Substitutions in a minibinder against a bacterial RelE family toxin

The target is the RelE family toxin component of a bacterial toxin-antitoxin system.

Target sequence: MPRLEFSDRFADDLSRVTSCKVEANIYAALDNVEAFGEFGSRLIPDSILRVFGEGVRKMVVSPFGLIYTYYPEKDLVAIEALIGWRTAR

Starting binder sequence: SEESLKRLLQLLILFMNLYMAAIEEDEEGKFDPDEVLKEFSKYLSPEVLKILKKIVKKIMSMSLEEMLEFEDAVMEFEAENKGSFIFLLQ

In silico complex, binder last:
Amino acid sequence: MPRLEFSDRFADDLSRVTSCKVEANIYAALDNVEAFGEFGSRLIPDSILRVFGEGVRKMVVSPFGLIYTYYPEKDLVAIEALIGWRTAR
Amino acid sequence: SEESLKRLLQLLILFMNLYMAAIEEDEEGKFDPDEVLKEFSKYLSPEVLKILKKIVKKIMSMSLEEMLEFEDAVMEFEAENKGSFIFLLQ
Repeated sequence: MPRLEFSDRFADDLSRVTSCKVEANIYAALDNVEAFGEFGSRLIPDSILRVFGEGVRKMVVSPFGLIYTYYPEKDLVAIEALIGWRTAR
Repeated sequence: SEESLKRLLQLLILFMNLYMAAIEEDEEGKFDPDEVLKEFSKYLSPEVLKILKKIVKKIMSMSLEEMLEFEDAVMEFEAENKGSFIFLLQ
């Protein structure tokens, strides 16, 4: 399984989540990314790609999108951000 | 088994994410559930894959709101049963 690295941006994003239910779902999504992150969606709006790079992927955790990059050569997943899912354009 | 269920739930969440992303980007017509399931078959027993295919058939008939509610319920079930403990301990 790859190593997970968490950006400062993601830590800040997570700190503003107030719902215990949504927070638990975020942890479940991180587990999914750890197991199957190489298959995450690459259908990312251009505005997000410009900020995080063209290699990012998305996992939906309503109302957020979990933004991450998979680096197979390093066996690493970089967790980049937690942003509004429907407003990510 | 517990491992088979966890893998089923994880792949189900992933399927819904791919489908919802295709809907959001107006690429529904290019989304091929059979190709996605072909890739997923590498990680599942034939028995579990059959269950996944039945659930996917239901998902493909859902509205976006129904799908978001279903995904939330699946993630909540996975979090309560095992997957979230690893991250909660970190």

All structures and effects here are computed, not measured, and each outcome comes from comparing predicted interfaces.

What do N17V in the binder's first helix and L64Q in its fourth do together? The starting design, our current lead, has no reliable placement on the target, so neither old residue has a known partner. The predicted effect is negative, and both substitutions are dropped. The variant's placement is also uncertain, leaving no contacts to explain the result.

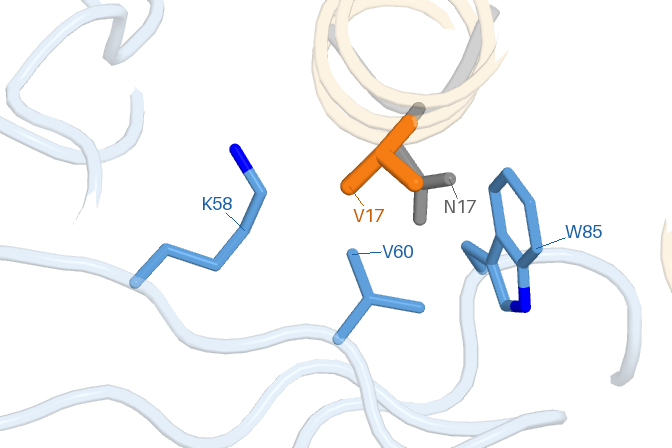
N17V near target K58, V60 and W85, with the old binder overlaid on the new pose, the old side chain gray, the new one orange and target residues blue. Throughout, dashed lines are the polar contacts of just the one model drawn; a bond that most other predictions lack is treated as absent in the text.

How does the binder respond to E25M in helix 1 with E76N and G83I in helix 4? None of these positions has an established contact. The trio comes out behind in the prediction and is discarded. It removes two negative charges and adds hydrophobic bulk, but the pose remains too doubtful to show which matters.

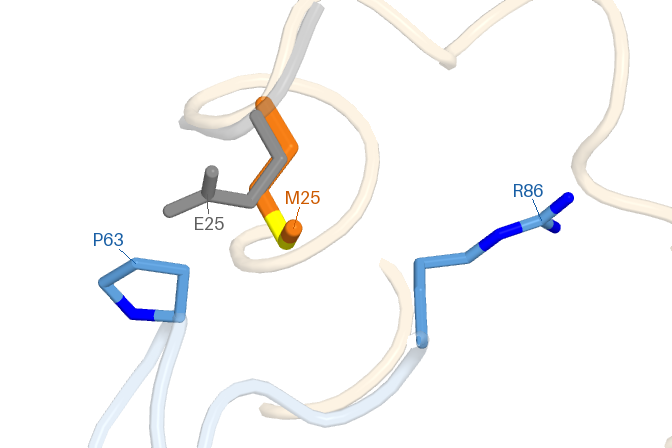
E25M near target P63 and R86, with the old binder overlaid on the new pose.

What about E25Q alone? The binder's glutamate has no dependable partner. Predicted binding is reduced, so the current lead stands. Glutamine keeps the shape without the charge, but an unsettled pose offers no explanation.

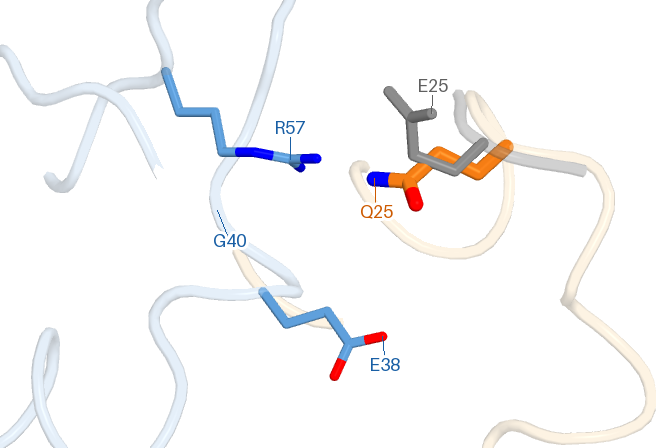
E25Q near target E38, G40 and R57, with the old binder overlaid on the new pose.

What happens with Y43Q in helix 2? What this binder tyrosine touches is unknown. The modelled interface deteriorates, and tyrosine stays. Losing an aromatic ring could cost packing, though the variant cannot be placed well enough to tell.

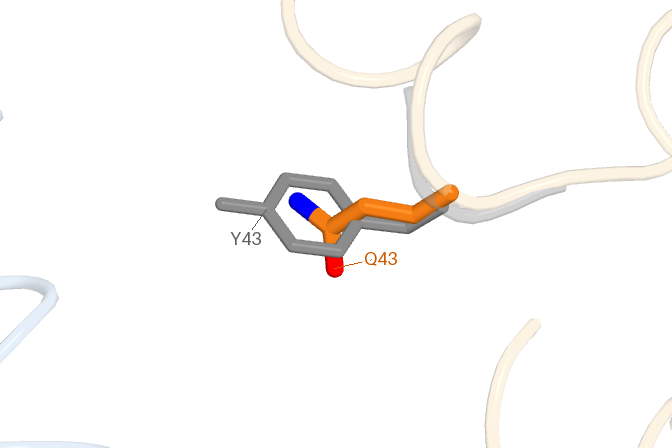
Y43Q, with the old binder overlaid on the new pose and no target residue close enough to draw.

Does I13T in helix 1 make a difference? The binder's isoleucine has no assignable contacts. The substitution is predicted to weaken binding and is rejected. Threonine is smaller and more polar, but the pose is again too uncertain to supply a reason.

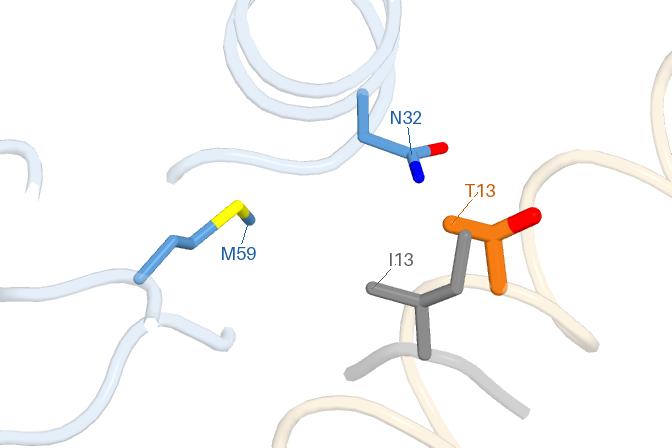
I13T with target N32 and M59.

How do E27Q, in the loop after helix 1, and G83N, in helix 4, fare? Neither old residue has a known partner. Predicted binding is improved, and this pair becomes part of the current lead. The binder now has a credible pose, with its Q27 grazing target L43 and its N83 making no lasting contact. A neutral amide may suit that leucine better than a charge, though so light a touch explains little.

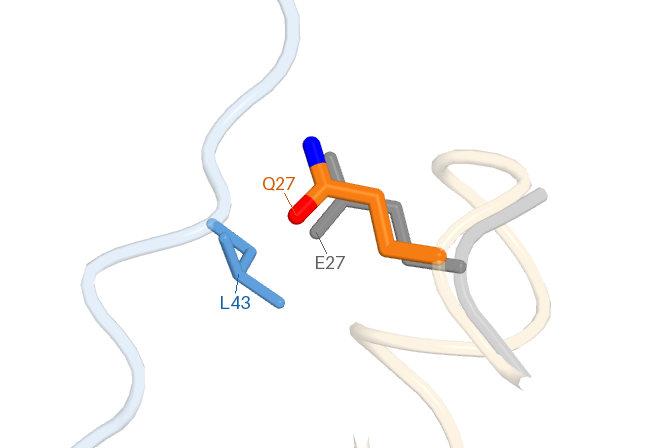
E27Q with target L43.

What does F40M do in helix 2? The binder's F40 has no consistent contact with the target. The predicted effect is strongly negative, and the substitution is dropped. The pose becomes unreliable. The ring may support the binder's own fold in this design, but target contacts do not account for the loss.

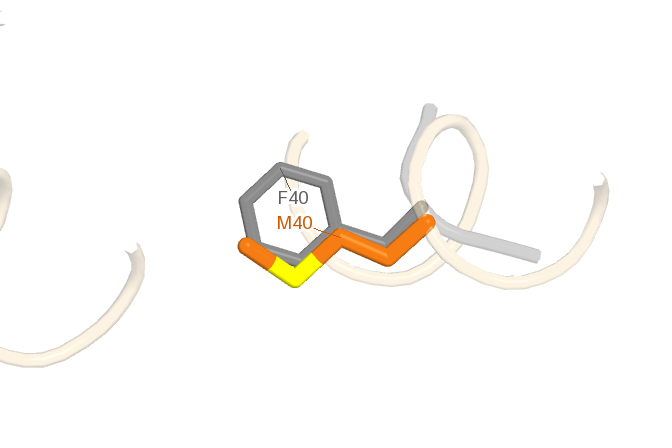
F40M, with no target residue close enough to draw.

What follows when two leucines become aromatic, through L18Y and L68F? Binder L18, in helix 1, rests against target S41, and binder L68, in helix 4, against target W85. The pair comes out far behind in the prediction and is set aside. No dependable pose remains. One or both rings may be too bulky for the space a leucine fills.

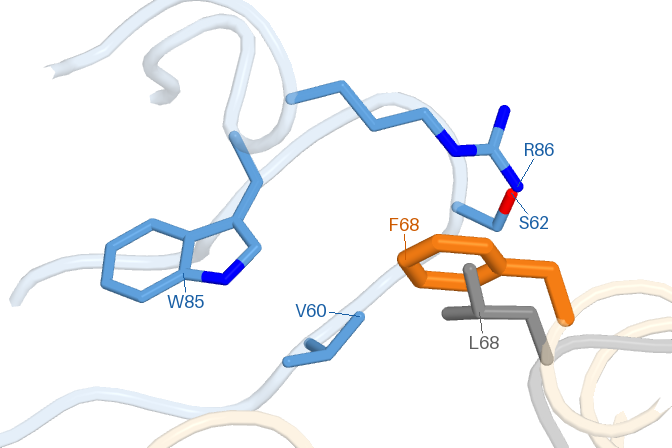
L68F with target V60, S62, W85 and R86.

What comes of E71N, M75L and E76T, all in helix 4? Binder E71 lies against target V60, binder M75 against target N25, A29 and V61, and binder E76 only brushes target K21 and N25. The modelled interface improves greatly, and all three enter the current lead.

Binder N71 now hydrogen bonds to the backbone of target V60, and binder T76 to target N25, while binder L75 keeps methionine's partners and adds target A28. The pose shifts, bringing binder I13 onto target N32, F36 and M59 as binder R7 and Q10 let go of target F36 and N32, respectively. Short polar side chains flanking a well-fitted leucine probably suit this surface, although no single substitution can take the credit.

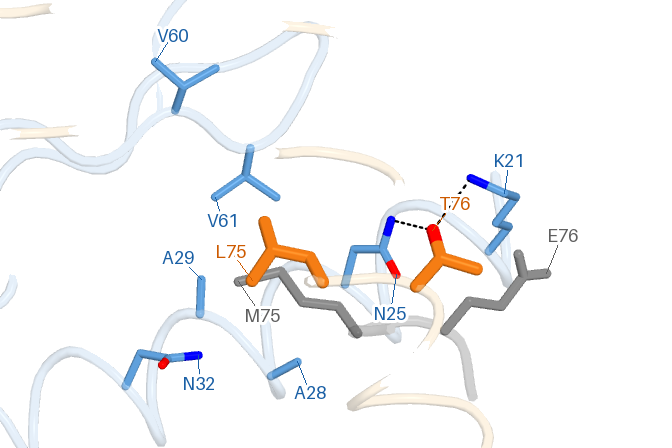
M75L and E76T with target K21, N25, A28, A29, N32, V60 and V61.

How do S4E, F40M and Y43H work together? Binder S4, in helix 1, has no regular partner, while binder F40 meets target L43 and binder Y43 meets target F39 and L43. The set is predicted to weaken binding and is not kept. Binder E4 stays clear of the target, and binder M40 and H43 both reach target L43, but H43 misses target F39. The smaller, more polar ring may cover this hydrophobic patch less well.

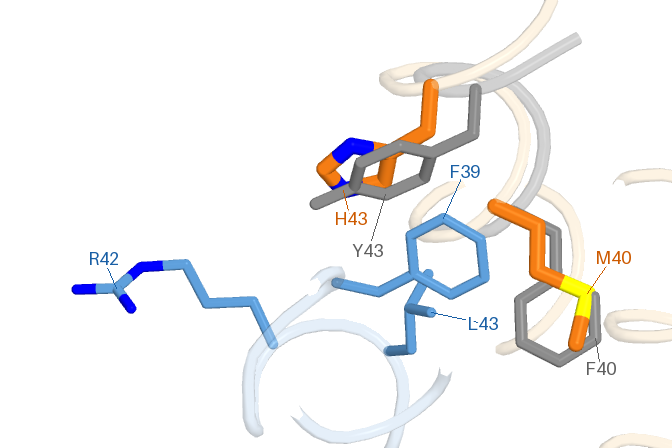
Y43H and F40M with target F39, R42 and L43.

What is the effect of L14K, L18P and Y43F? In helix 1, binder L14 sits against target F36 and L43, and binder L18 lightly touches target I48 and F52. Binder Y43 contacts target F39 and L43. Predicted binding is sharply reduced, and the current lead is retained. The variant has no trustworthy placement. A charge among hydrophobic residues and a proline within a helix are both plausible causes, and the lost hydroxyl cannot be judged separately.

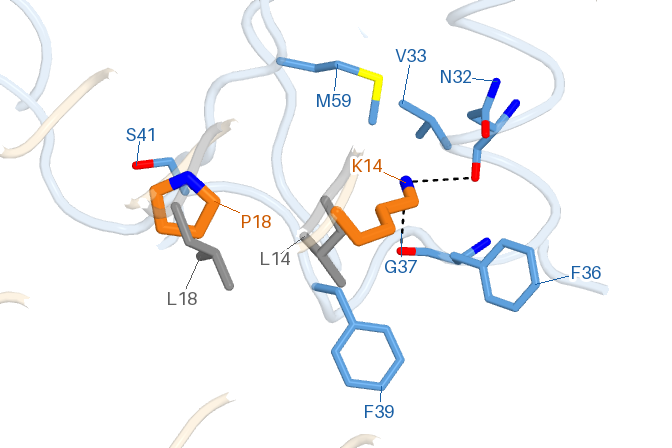
L14K and L18P with target N32, F36, F39, S41 and M59.

What does E25Q do in the current lead? Binder E25 now lies against target V51. Predicted binding is essentially unchanged, so glutamate stays. Binder Q25 just skims target V51 and F52, suggesting that charge matters little in this pose.

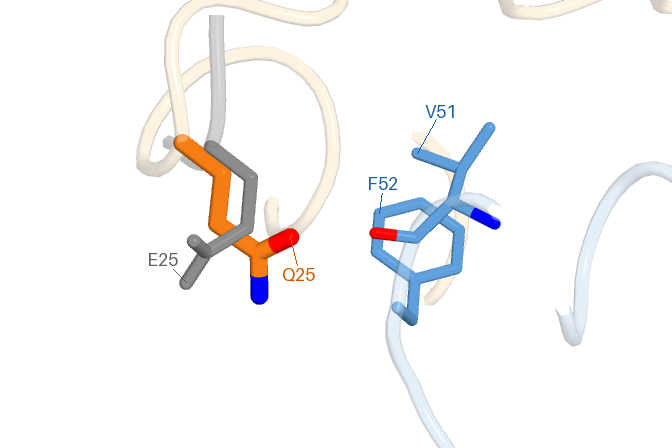
E25Q with target V51 and F52.

How does helix 4 take L68P and A79K? Binder L68 touches target V60 and W85, and binder A79 touches target A24. The modelled interface deteriorates badly, and both are rejected. Binder P68 keeps target W85 but loses V60, binder K79 still meets target A24, and binder L14 picks up target F39. Proline probably distorts the helix and covers less hydrophobic surface, though the lysine may contribute too.

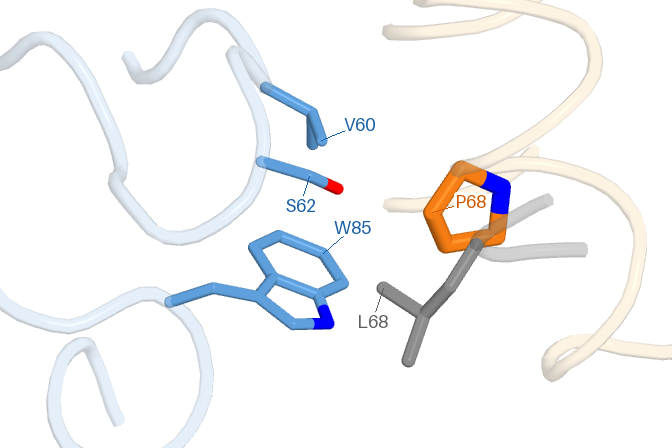
L68P with target V60, S62 and W85.

What does reversing a charge in helix 2 with E39K do? Binder E39 rests against target L43. The predicted effect is positive, and lysine joins the current lead. Binder K39 has no persistent target contact, but the pose moves. Binder R7 gains target F36 and binder Q10 gains target N32 and F36, while binder I13 leaves target F36 and binder Y43 leaves target L43. The benefit seems indirect, perhaps from reseating helix 1.

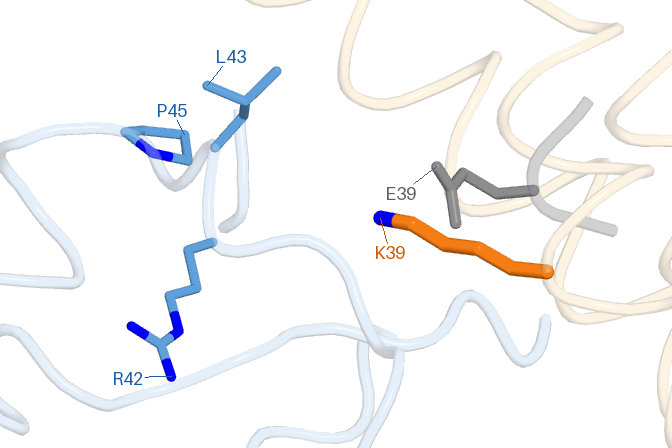
E39K with target R42, L43 and P45.

And how does E25Q fare in this pose? Binder E25 now contacts target L43 and P45. The substitution is predicted to strengthen binding and is carried forward. Binder Q25 stays against target L43. A neutral amide may be easier to hold against this nonpolar loop segment than a carboxylate. The same substitution was unfavorable in one earlier setting and neutral in another, so its value appears to depend on its surroundings.

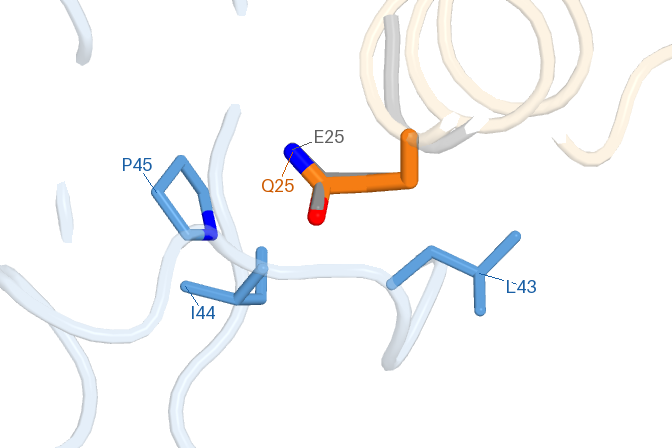
E25Q with target L43, I44 and P45.

What results from L14A, V48A and E78L? Binder L14 contacts target F39, binder V48 in helix 3 has no stable partner, and binder E78 in helix 4 hydrogen bonds to target N32. The trio comes out ahead in the prediction and is adopted into the current lead.

Binder A14 grazes target N32, binder L78 grazes target A28 and N32, and binder A48 remains without a partner. Elsewhere, binder K6 forms a salt bridge with target D31, and binder Q10 gains a hydrogen bond to D31 and a backbone hydrogen bond with target N32. The smaller residue at binder position 14 may let helix 1 settle closer, but this trial cannot separate the three.

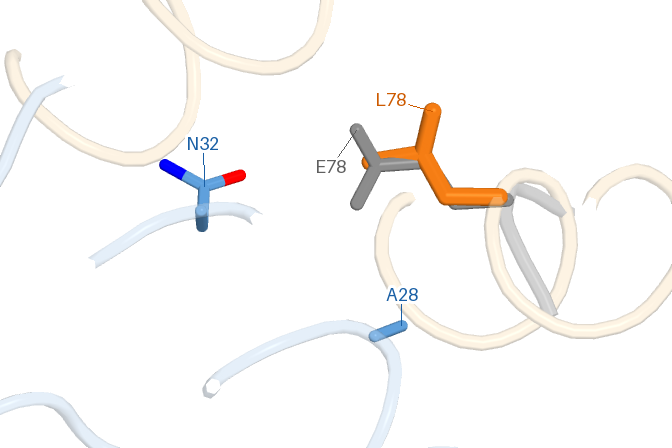
E78L with target A28 and N32.

What do I13V and K30N change? Binder I13 lies against target N32 and M59, while binder K30, in a loop, has no regular contact. The predicted effect is about neutral, and neither is kept. Binder V13 holds both partners and binder N30 gains none. Valine stays hydrophobic, unlike the earlier threonine, which may be why it is tolerated.

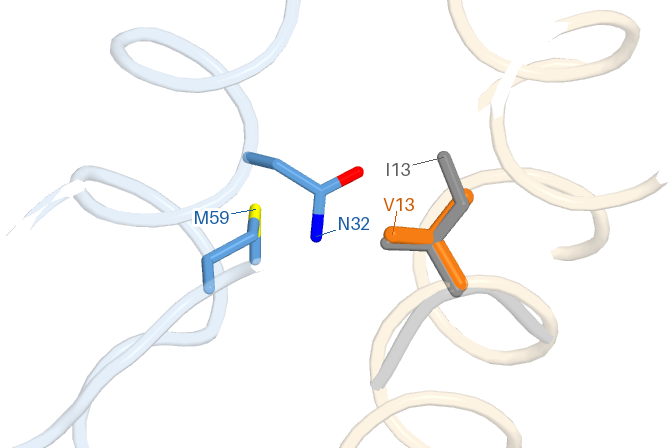
I13V with target N32 and M59.

How does helix 1 respond to N17E, A22L and E24Q? Binder N17 touches target M59 and hydrogen bonds to the backbone of target V60. Binder A22 brushes target L43, and binder E24 forms a salt bridge with target K58. The set is predicted to weaken binding greatly and is discarded. The binder no longer docks convincingly. Glutamate cannot donate a hydrogen bond as asparagine can, glutamine cannot form the salt bridge, and leucine adds bulk, so any of them could be responsible.

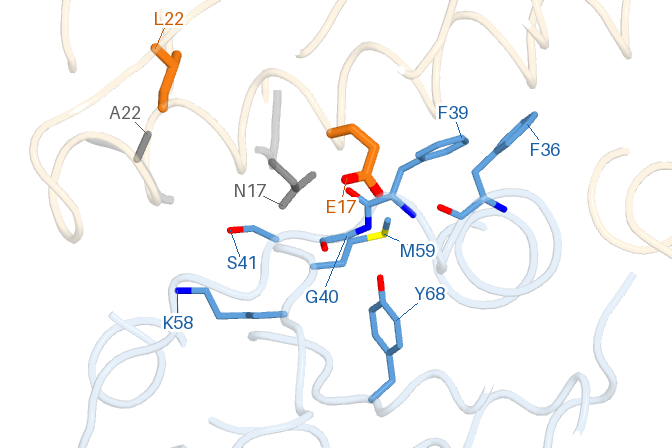
N17E and A22L near target F36, F39, S41, K58 and M59, with the variant overlaid on the earlier design's pose.

What happens when G29D accompanies F40M? Binder G29, in a loop, has no lasting contact, and binder F40 now lies against target F39. The pair comes out roughly level in the prediction, so the current lead stands. Binder D29 finds no partner, and binder M40 keeps target F39. Binder L18 and K39 also reach that residue, and binder Y43 hydrogen bonds to target E38, but binder Q10 loses its bond to target D31. These shifts may offset one another, and the cost of F40M seems to depend on context.

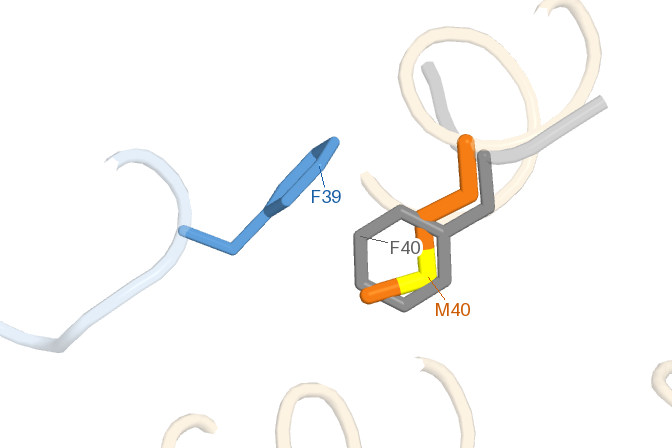
F40M with target F39.

The best design overall carries L14A, E25Q, E27Q, E39K, V48A, E71N, M75L, E76T, E78L and G83N. It comes out far ahead of the start in the prediction, with a confidently modelled interface.

Final binder sequence: SEESLKRLLQLLIAFMNLYMAAIEQDQEGKFDPDEVLKKFSKYLSPEALKILKKIVKKIMSMSLEEMLEFNDAVLTFLAENKNSFIFLLQ

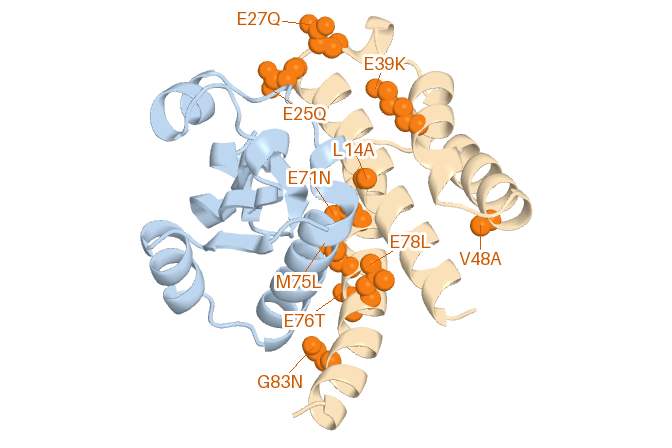
The final complex, with the target pale blue, the binder pale orange and side chains that differ from the start as orange spheres.

For this target, the predictions favor an interface carried mainly by binder helices 1 and 4. Hydrophobic side chains belong at binder position 13 against target M59, 20 against V60, 68 against V60 and W85, and 75 against A28, A29 and V61. Target F36 and F39 are covered by binder L11 and the aromatic F40 and Y43, with R7 and Q10 also against F36.

Among polar contacts, the predictions favor asparagines at binder positions 17 and 71 for the backbone of target V60, threonine at 76 for target N25, and glutamine at 10 for target D31 and N32. Binder K6, E24 and D72 supply opposite charges to target D31, K58 and K21, respectively, while neutral glutamines at binder positions 25 and 27 suit target L43.

The predictions argue against prolines within these helices, aromatic rings at binder positions 18 and 68, a charge at 14, a polar residue at 13, and replacing binder N17, E24 or Y43. Most of these cautions come from grouped substitutions or uncertain poses, so they are tentative.